# Editing an antibody against a bacterial biotin carboxyl carrier protein

The starting design is an antibody Fv modelled against the biotin carboxyl carrier protein subunit of a bacterial acetyl-CoA carboxylase. All structures and binding effects here come from computation, not measurement.

Target: MLSPMPGKIITVLVKSGDVVKKGDTLLIMEAMKMEHAIKASKDGKVIKVFFEEGEQIEGGIELVEMEN

Starting design: VH: QVQLQQSGAELVKPGASVKLSCKASGYTFTDYYMNWVRQRPEQGLEWIGWIDPEDGETQYNEKFKGKATLTTDTSSSTAYMQLSRLTSEDSAVYFCARSEGHSALDYWGQGTLVTVSA VL: DIVMTQSPATLSVTPGDRVSLSCRASQSIDVRLHWYQQKSHESPRLLIKYAKKLQSGIPSRFSGSGSGSDFTLSINSVEPEDVGVYYCQNYYNEISTFGAGTKLELK

In silico complex, binder last:
Amino acid sequence: MLSPMPGKIITVLVKSGDVVKKGDTLLIMEAMKMEHAIKASKDGKVIKVFFEEGEQIEGGIELVEMEN
Amino acid sequence: QVQLQQSGAELVKPGASVKLSCKASGYTFTDYYMNWVRQRPEQGLEWIGWIDPEDGETQYNEKFKGKATLTTDTSSSTAYMQLSRLTSEDSAVYFCARSEGHSALDYWGQGTLVTVSA
Amino acid sequence: DIVMTQSPATLSVTPGDRVSLSCRASQSIDVRLHWYQQKSHESPRLLIKYAKKLQSGIPSRFSGSGSGSDFTLSINSVEPEDVGVYYCQNYYNEISTFGAGTKLELK
């Protein structure tokens, strides 16, 4: 799960070990004064969340690692 | 410690204007939006609008366009709301509350009572 | 324009009860729903952001669930200090709207 643009993590809604379905919102980020929901691209288990609320991130960086 | 300290109660005549203040401390003022919320007697909460102190950008609830004007003074970490052409319907408690972008309102001021009386 | 509908308007409870408060949005807002508590003569207090994220310092008896248009605030064992009015709020597309509130009172 990659960030679509540079921005700031507003909240993280999942943690390692959580089971999610395609379309579930994993975290919210803000870029260019707009909120962006980062959604699961597939059903699966969250392996790792790389960032915390409040962190500034660059575009194209991995935010969440999912089990294959 | 985040704190939002609002100005004292106002008693004003119909047709007048009032300028309310909300002084922020305990955080970087320009990193958060400042929101304003109205609560009329024994009624619920009404969002008025937000201002981004970093660049002065605002957004208003349509109901309050022309009534409320939001400004900030970053040198004093203070947000302001001017209410114009007051009527008895404007009598209410007015809160300031901060948000990180378009997020939840995580810290609130104590409220300012405005009473409009002939 | 998104309309937030809270039910019931008033909920009378006994300490120890498990209660649920409903908030429904007129269109999907995903998880962009926040819950506030306002006690008599106090400012509102943020309880839960983004439907389910409990704020620091809020007792664990509070929880939130839902996504899309149907949301629930739960208190698993009501305490006397929980008396007050509970508001849901969306903050969607730069515009914020509050529900009318649910008053929680003791029997």

Binder residues are marked HC (heavy chain) or LC (light chain), and unmarked residues belong to the target. Numbering is sequential along each chain, not by an antibody scheme.

HC Asp52, HC Asp55 and HC Glu57 in CDR-H2 form salt bridges with Lys33 on a target loop, while CDR-H3 reaches Lys8, Ile10 and the Lys33 backbone. The light chain lies across strand residues including Ile10, Thr11, Ile28 and Glu35, and the loop residues Leu13 and Thr25. Each trial is compared with the parent sequence, the best design up to that point.

## Trial 1: LC Lys49→Thr / LC Tyr91→Glu

Framework residue LC Lys49 forms a salt bridge with Glu53, and LC Tyr91 in CDR-L3 has no stable contact. Are these edits good or bad for predicted binding?

Result: Very bad. No reliable pose emerges, and the parent sequence stays. Threonine cannot replace the charge pairing with Glu53, a plausible cost, though the two edits cannot be separated here.

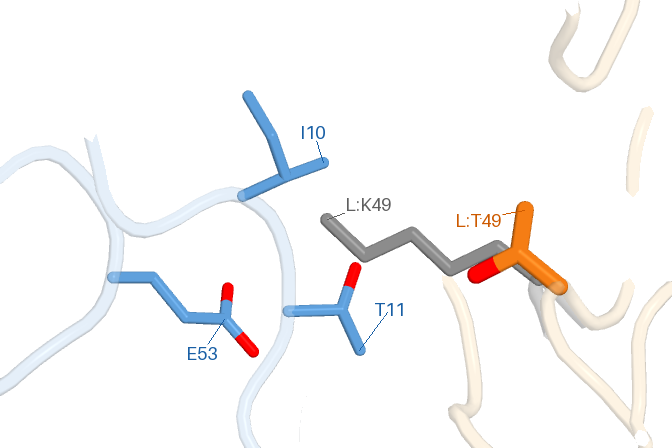
LC Lys49→Thr near Ile10, Thr11 and Glu53, with the old side chain gray, the new one orange and target residues blue. In every panel, a dashed line is a polar contact in that particular model; some don't hold up in repeat predictions, and the text doesn't count them.

## Trial 2: HC Glu57→Asp / HC Gly101→His / LC Lys52→Ile

HC Glu57 pairs with Lys33, and HC Gly101 in CDR-H3 grazes Glu30. LC Lys52 in CDR-L2 rests on Leu13 and hydrogen-bonds to its backbone. How would you rate these edits?

Result: Beneficial, by prediction, and all three enter the parent sequence. HC His101 hydrogen-bonds to Glu30 and packs against Glu30 and Lys33. HC Asp57 has no stable contact, and LC Ile52 keeps only the Leu13 packing. Filling the space beside the former glycine may outweigh the lost polar contacts.

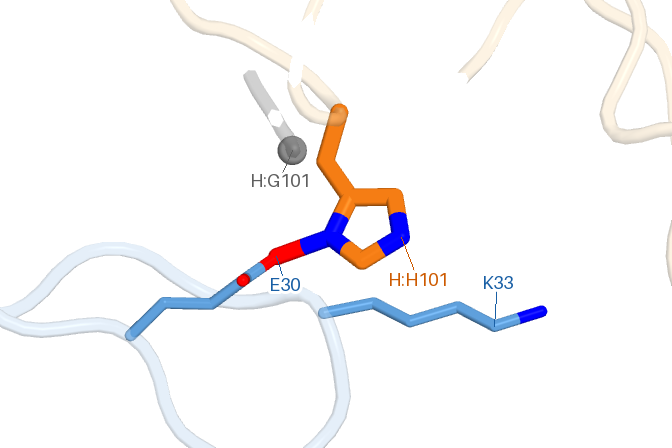
HC Gly101→His with Glu30 and Lys33.

## Trial 3: LC Val31→Glu / LC Tyr50→Phe

LC Val31 in CDR-L1 sits against Leu13 and Thr25. LC Tyr50 in CDR-L2 covers Ile10, Thr11, Ile28 and Glu35, and hydrogen-bonds to Glu35. Do these edits make a better or a worse binder?

Result: A worse binder is predicted, so neither is kept. LC Phe50 retains most of the packing but, lacking a hydroxyl, loses Glu35. LC Glu31 hydrogen-bonds to Thr25 and touches Ile28, while LC Asp30 loses its links to Thr25 and Lys39. The missing hydroxyl and the disturbed CDR-L1 may both contribute.

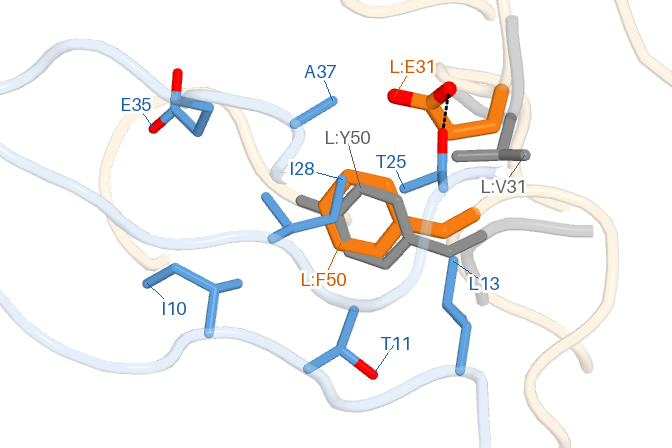
LC Tyr50→Phe / LC Val31→Glu with Ile10, Leu13, Thr25, Ile28 and Glu35.

## Trial 4: HC His101→Glu / HC His102→Tyr / LC Tyr50→Asn

HC His101 contacts Glu30 and Lys33, HC His102 hydrogen-bonds to the Lys33 backbone, and LC Tyr50 spans the strands from Ile10 to Glu35. What is the verdict?

Result: Strongly detrimental in the prediction, with no dependable pose, and the parent sequence stands. Asparagine cannot cover the surface that the LC Tyr50 ring does, and HC Glu101 would bring a negative charge toward Glu30. Either could explain the loss.

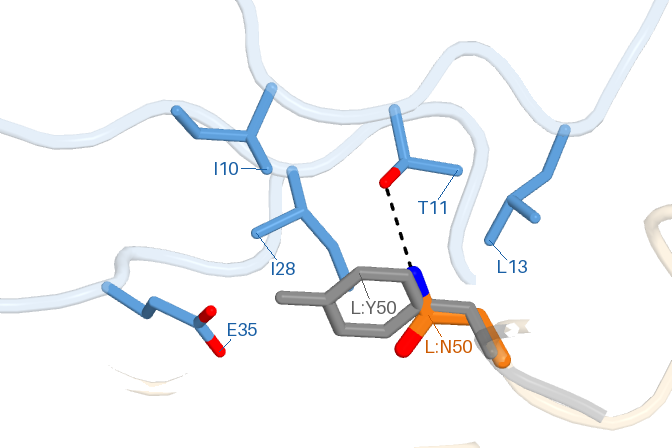
LC Tyr50→Asn with Ile10, Thr11, Leu13, Ile28 and Glu35.

## Trial 5: HC Tyr33→Leu / HC Asp52→Ser / HC Glu100→Asp

HC Tyr33 in CDR-H1 brushes Lys33, with which HC Asp52 forms a salt bridge. HC Glu100 pairs with Lys8 and packs on Ile10, though it lies near the like-charged Glu30. Which way should affinity shift?

Result: Downward; predicted affinity drops, and the edits are discarded. HC Leu33 and HC Ser52 make no lasting contact, and HC His101 slips off Lys33. HC Asp100 loses Lys8 and only skims Ile10. Aspartate is probably too short here, and the looser hold on Lys33 may add to the cost.

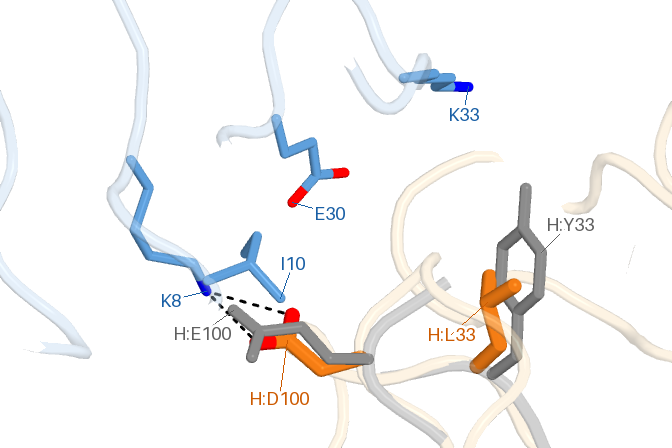
HC Glu100→Asp / HC Tyr33→Leu with Lys8, Ile10, Glu30 and Lys33.

## Trial 6: HC Ser103→Gly / LC Val31→Asn / LC Tyr50→Ile

HC Ser103 lightly touches Ile10 and Glu35, LC Val31 meets Leu13 and Thr25, and LC Tyr50 supplies broad packing and a hydrogen bond to Glu35. Good or bad for predicted binding?

Result: Very bad. The variant cannot be placed with confidence and is set aside. Isoleucine is hydrophobic but has neither a flat ring nor a hydroxyl, and asparagine is a polar partner for Leu13. Both may matter.

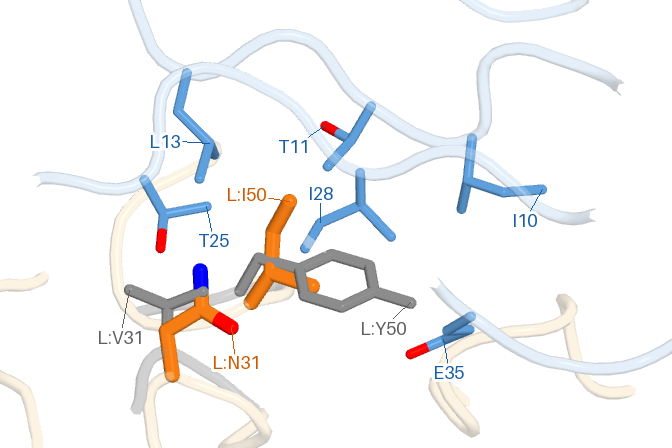
LC Tyr50→Ile / LC Val31→Asn, overlaid on the parent's pose, with Ile10, Leu13, Thr25, Ile28 and Glu35.

## Trial 7: HC Tyr33→His / LC Asp30→Ser / LC Val31→Ile

HC Tyr33 grazes Lys33. LC Asp30 hydrogen-bonds to Thr25 and pairs with Lys39, while LC Val31 packs on Leu13 and Thr25. How do these edits rate?

Result: Very harmful, by prediction. No trustworthy pose is found, and the parent sequence is unchanged. Serine gives up the charge that complements Lys39, and even isoleucine's extra carbon may fit poorly beside Leu13.

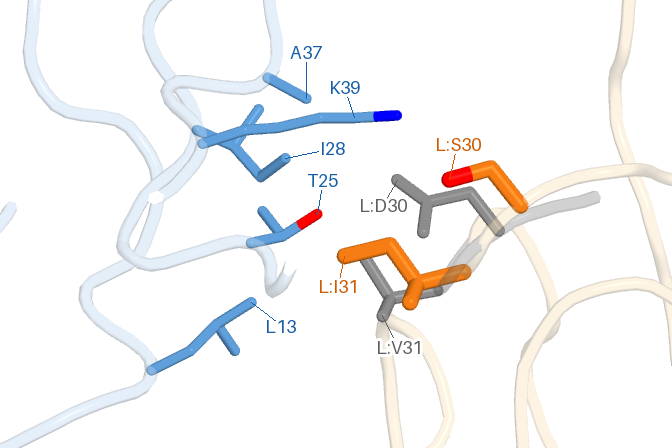
LC Val31→Ile / LC Asp30→Ser with Leu13, Thr25 and Lys39.

## Trial 8: HC Asp52→Glu / LC Arg32→Tyr / LC Tyr50→Val

HC Asp52 pairs with Lys33. LC Arg32 in CDR-L1 forms a salt bridge with Glu35, which also accepts a hydrogen bond from LC Tyr50. Is the variant a better or a worse binder?

Result: A much worse binder is predicted, with no settled pose, and nothing is kept. Small valine probably leaves the Ile10 and Ile28 surface uncovered, and the existing polar links to Glu35 are removed together. No single edit can be blamed.

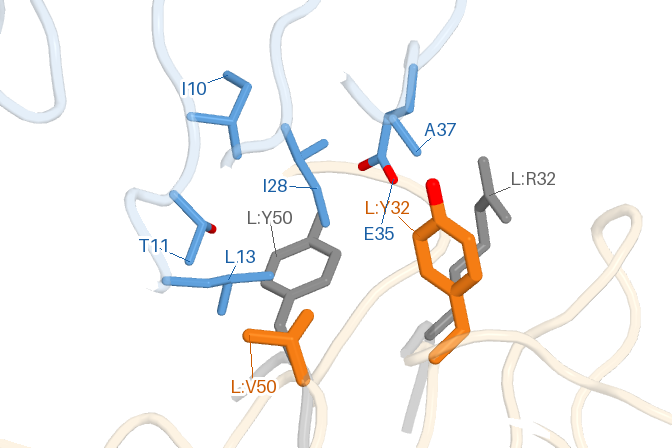
LC Tyr50→Val / LC Arg32→Tyr with Ile10, Ile28, Glu35 and Ala37.

## Trial 9: LC Asp30→Leu / LC Val31→Thr / LC Tyr50→Phe

LC Asp30 holds Thr25 and Lys39, LC Val31 rests on Leu13 and Thr25, and LC Tyr50 packs across the strands with its hydroxyl on Glu35. What is the verdict?

Result: Strongly detrimental as modelled, so the parent sequence remains. The pose is uncertain, whereas trial 3, also carrying LC Phe50, kept one. This suggests that the CDR-L1 edits add damage, perhaps because leucine can neither pair with Lys39 nor hydrogen-bond to Thr25.

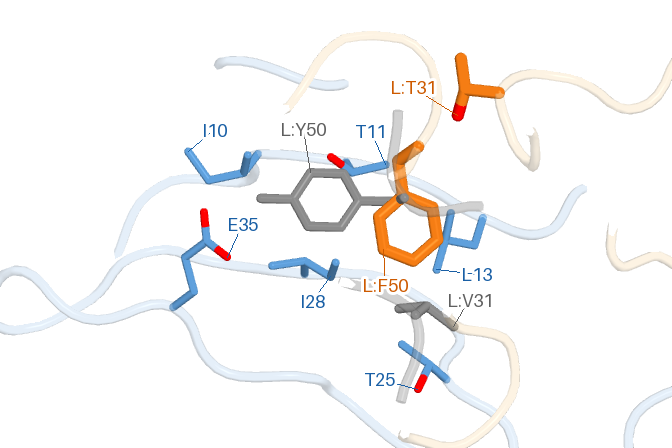
LC Tyr50→Phe / LC Val31→Thr with Ile10, Leu13, Thr25, Ile28 and Glu35.

## Trial 10: HC Glu100→Met / LC Val31→Met

HC Glu100 pairs with Lys8 and lies on Ile10 near Glu30, while LC Val31 touches Leu13 and Thr25. In which direction should affinity move?

Result: Sharply downward in the prediction, and both edits are dropped. HC Met100 packs on Lys8 and Ile10 without a salt bridge. LC Met31 only brushes Thr25, and LC Asp30 loses its hydrogen bond there. Together with trial 5, this hints that HC position 100 needs both length and charge, though the poorer CDR-L1 fit could matter as much.

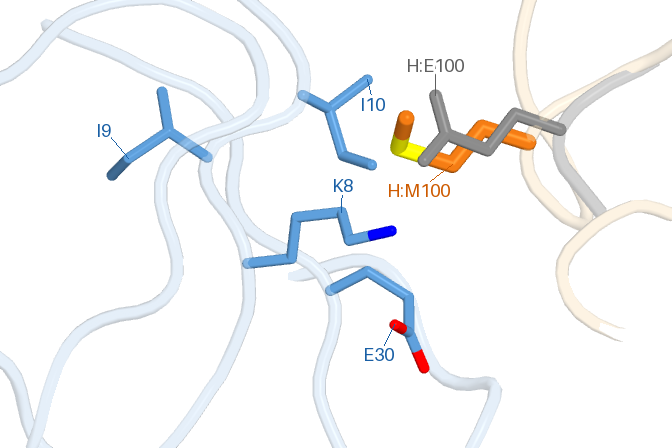
HC Glu100→Met with Lys8, Ile10 and Glu30.

## Trial 11: HC His101→Phe / LC Ile52→Lys / LC Tyr91→His

HC His101 hydrogen-bonds to Glu30 and packs on Glu30 and Lys33. LC Ile52 touches Leu13, and LC Tyr91 has no stable contact. Good or bad for predicted binding?

Result: Neither; it is about level, and the parent sequence stays. HC Phe101 gives up the hydrogen bond but extends its packing to Met34 and Glu35. LC Lys52 regains the Leu13 backbone, and LC His91 hydrogen-bonds to Glu35. The contacts do not explain why these additions bring no net gain.

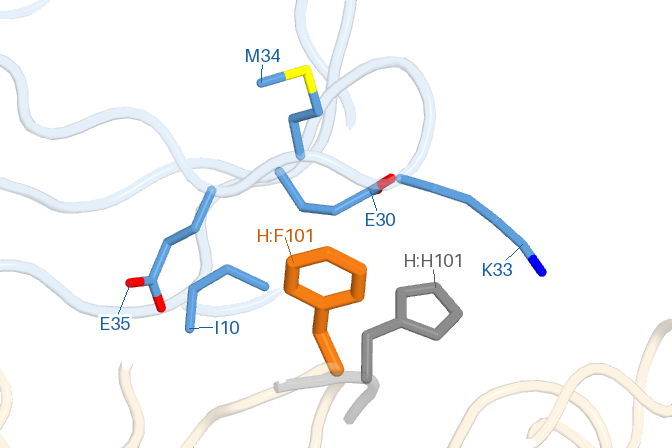
HC His101→Phe with Glu30, Lys33, Met34 and Glu35.

## Trial 12: HC His101→Glu / LC Ile52→Asn / LC Lys53→Tyr

HC His101 sits against Glu30 and Lys33, LC Ile52 packs on Leu13, and LC Lys53 hydrogen-bonds to the Val12 backbone. How would you rate this set?

Result: Very harmful, by prediction, with no credible pose, and it is not kept. As in trial 4, HC Glu101 may be repelled by Glu30. The CDR-L2 edits could also disrupt the contacts at Val12 and Leu13.

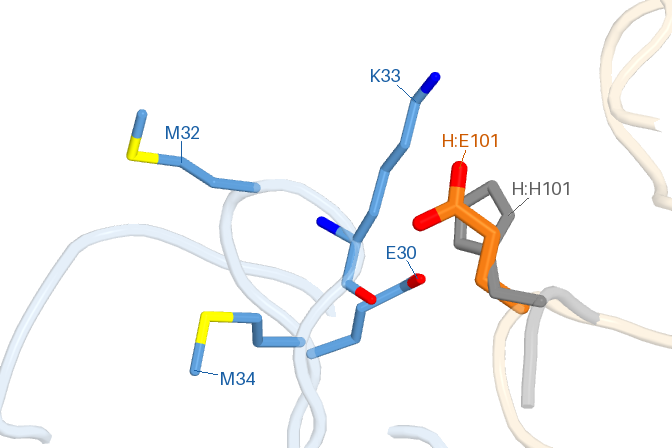
HC His101→Glu, overlaid on the parent's pose, with Glu30, Lys33 and Met34.

## Trial 13: HC His102→Tyr / LC Arg32→Phe

HC His102 hydrogen-bonds to the Lys33 backbone, and LC Arg32 forms a salt bridge with Glu35. Do these edits give a better or a worse binder?

Result: A better binder is predicted, and both join the parent sequence. HC Tyr102 packs on Lys33 and Met34, and LC Phe32 on Ile28, Glu35 and Ala37. LC Asn93 now reaches Met34 and the Glu35 backbone, although HC Glu100 leaves Ile10. Aromatic cover of this partly hydrophobic surface seems to outweigh the polar links surrendered. HC Tyr102 was therefore probably not the problem in trial 4.

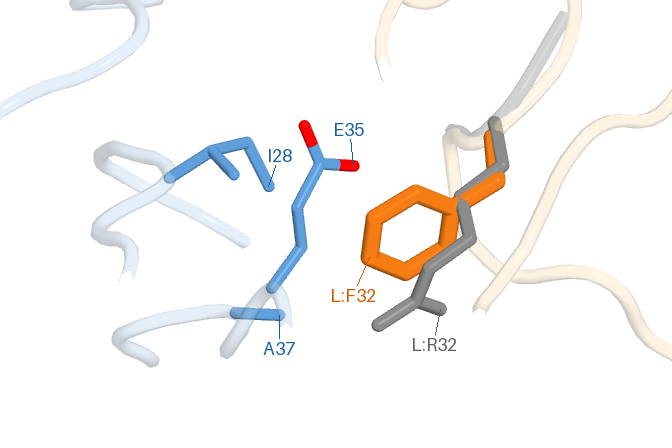
LC Arg32→Phe with Ile28, Glu35 and Ala37.

## Trial 14: HC His101→Leu / LC Tyr91→Glu / LC Ser96→Leu

HC His101 packs on Glu30 and Lys33 and hydrogen-bonds to Glu30. LC Tyr91 and LC Ser96, both in CDR-L3, have no stable contact. What is the verdict?

Result: Beneficial as modelled, and all three are carried forward. HC Leu101 packs on Glu30, Lys33 and Met34. HC Tyr102 leaves Lys33 and hydrogen-bonds to the Glu35 backbone, HC Glu100 returns to Ile10, and HC Asp57 replaces HC Glu54 in pairing with Lys33.

A better-seated CDR-H3 may explain the gain, since LC Leu96 makes no lasting contact and LC Glu91 lies near the like-charged Glu35. Tolerance of LC Glu91 here also points toward LC Lys49→Thr as the cost in trial 1, though the parent differs.

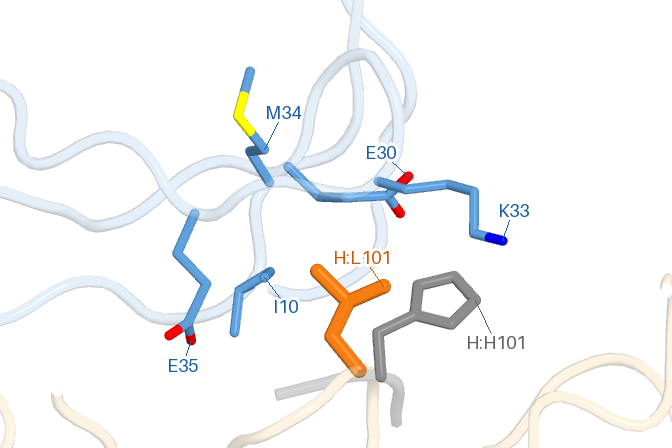
HC His101→Leu with Glu30, Lys33 and Met34.

## Trial 15: HC Tyr33→Lys / HC Tyr102→Gln / LC Phe32→Ile

HC Tyr33 now packs on Lys33. HC Tyr102 covers Met34 and Glu35 and bonds to the Glu35 backbone, while LC Phe32 lies on Ile28, Glu35 and Ala37. Which way should affinity shift?

Result: Sharply downward in the prediction, so the parent sequence stands. HC Lys33 has no stable contact, HC Gln102 only grazes the target's Lys33, and LC Ile32 skims Ile28 and Glu35. HC Ser103 also loses a hydrogen bond to Glu35. Removing the aromatic rings probably strips away too much packing.

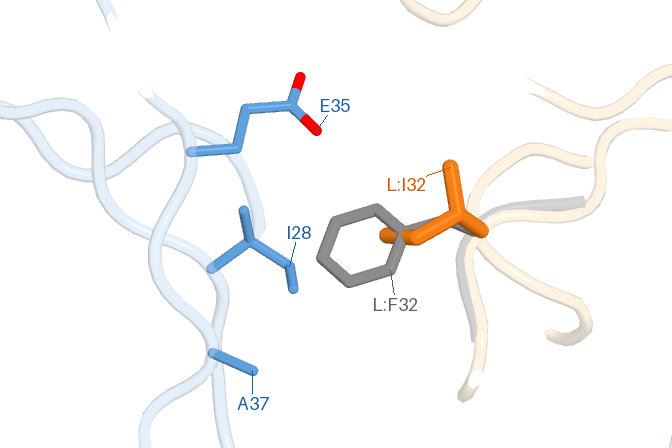
LC Phe32→Ile with Ile28, Glu35 and Ala37.

## The final design

The best design comes from trial 14. It has a confidently modelled interface and is predicted to bind far better than the start. It carries HC Glu57→Asp / HC Gly101→Leu / HC His102→Tyr and LC Arg32→Phe / LC Lys52→Ile / LC Tyr91→Glu / LC Ser96→Leu.

Final design: VH: QVQLQQSGAELVKPGASVKLSCKASGYTFTDYYMNWVRQRPEQGLEWIGWIDPEDGDTQYNEKFKGKATLTTDTSSSTAYMQLSRLTSEDSAVYFCARSELYSALDYWGQGTLVTVSA VL: DIVMTQSPATLSVTPGDRVSLSCRASQSIDVFLHWYQQKSHESPRLLIKYAIKLQSGIPSRFSGSGSGSDFTLSINSVEPEDVGVYYCQNEYNEILTFGAGTKLELK

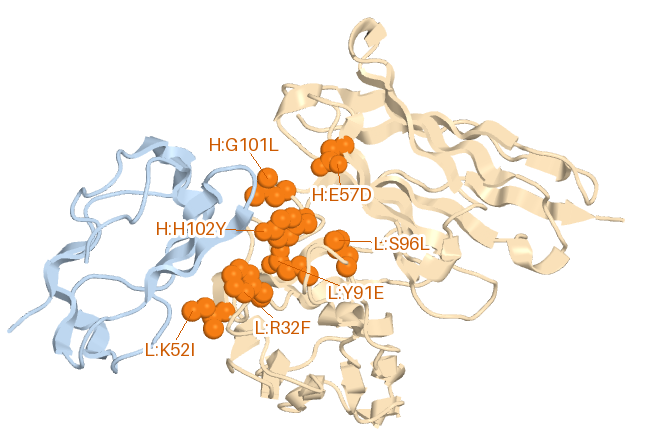
The whole final complex, with the target pale blue, the binder pale orange and side chains that differ from the start as orange spheres.

## What this target wants from a binder

The predictions favor an aromatic centre: LC Tyr50 over Ile10, Thr11, Leu13 and Ile28 with its hydroxyl on Glu35, LC Phe32 over Ile28 and Ala37, and HC Tyr102 on Met34 and Glu35. Beside them, HC position 101 suits an uncharged side chain that packs, such as leucine, and LC position 31 suits compact valine.

Around that centre they favor complementary charges: HC Asp52, HC Asp55 and HC Asp57 around Lys33, HC Glu100 reaching Lys8, LC Asp30 at Lys39, and LC Lys49 at Glu53.

Because edits always came in groups, each preference is an inference. The predictions argue against replacing LC Tyr50 or LC Val31, removing the other rings, placing an acid at HC position 101 beside Glu30, and shortening or neutralizing the side chains that pair with Lys8 and Lys39.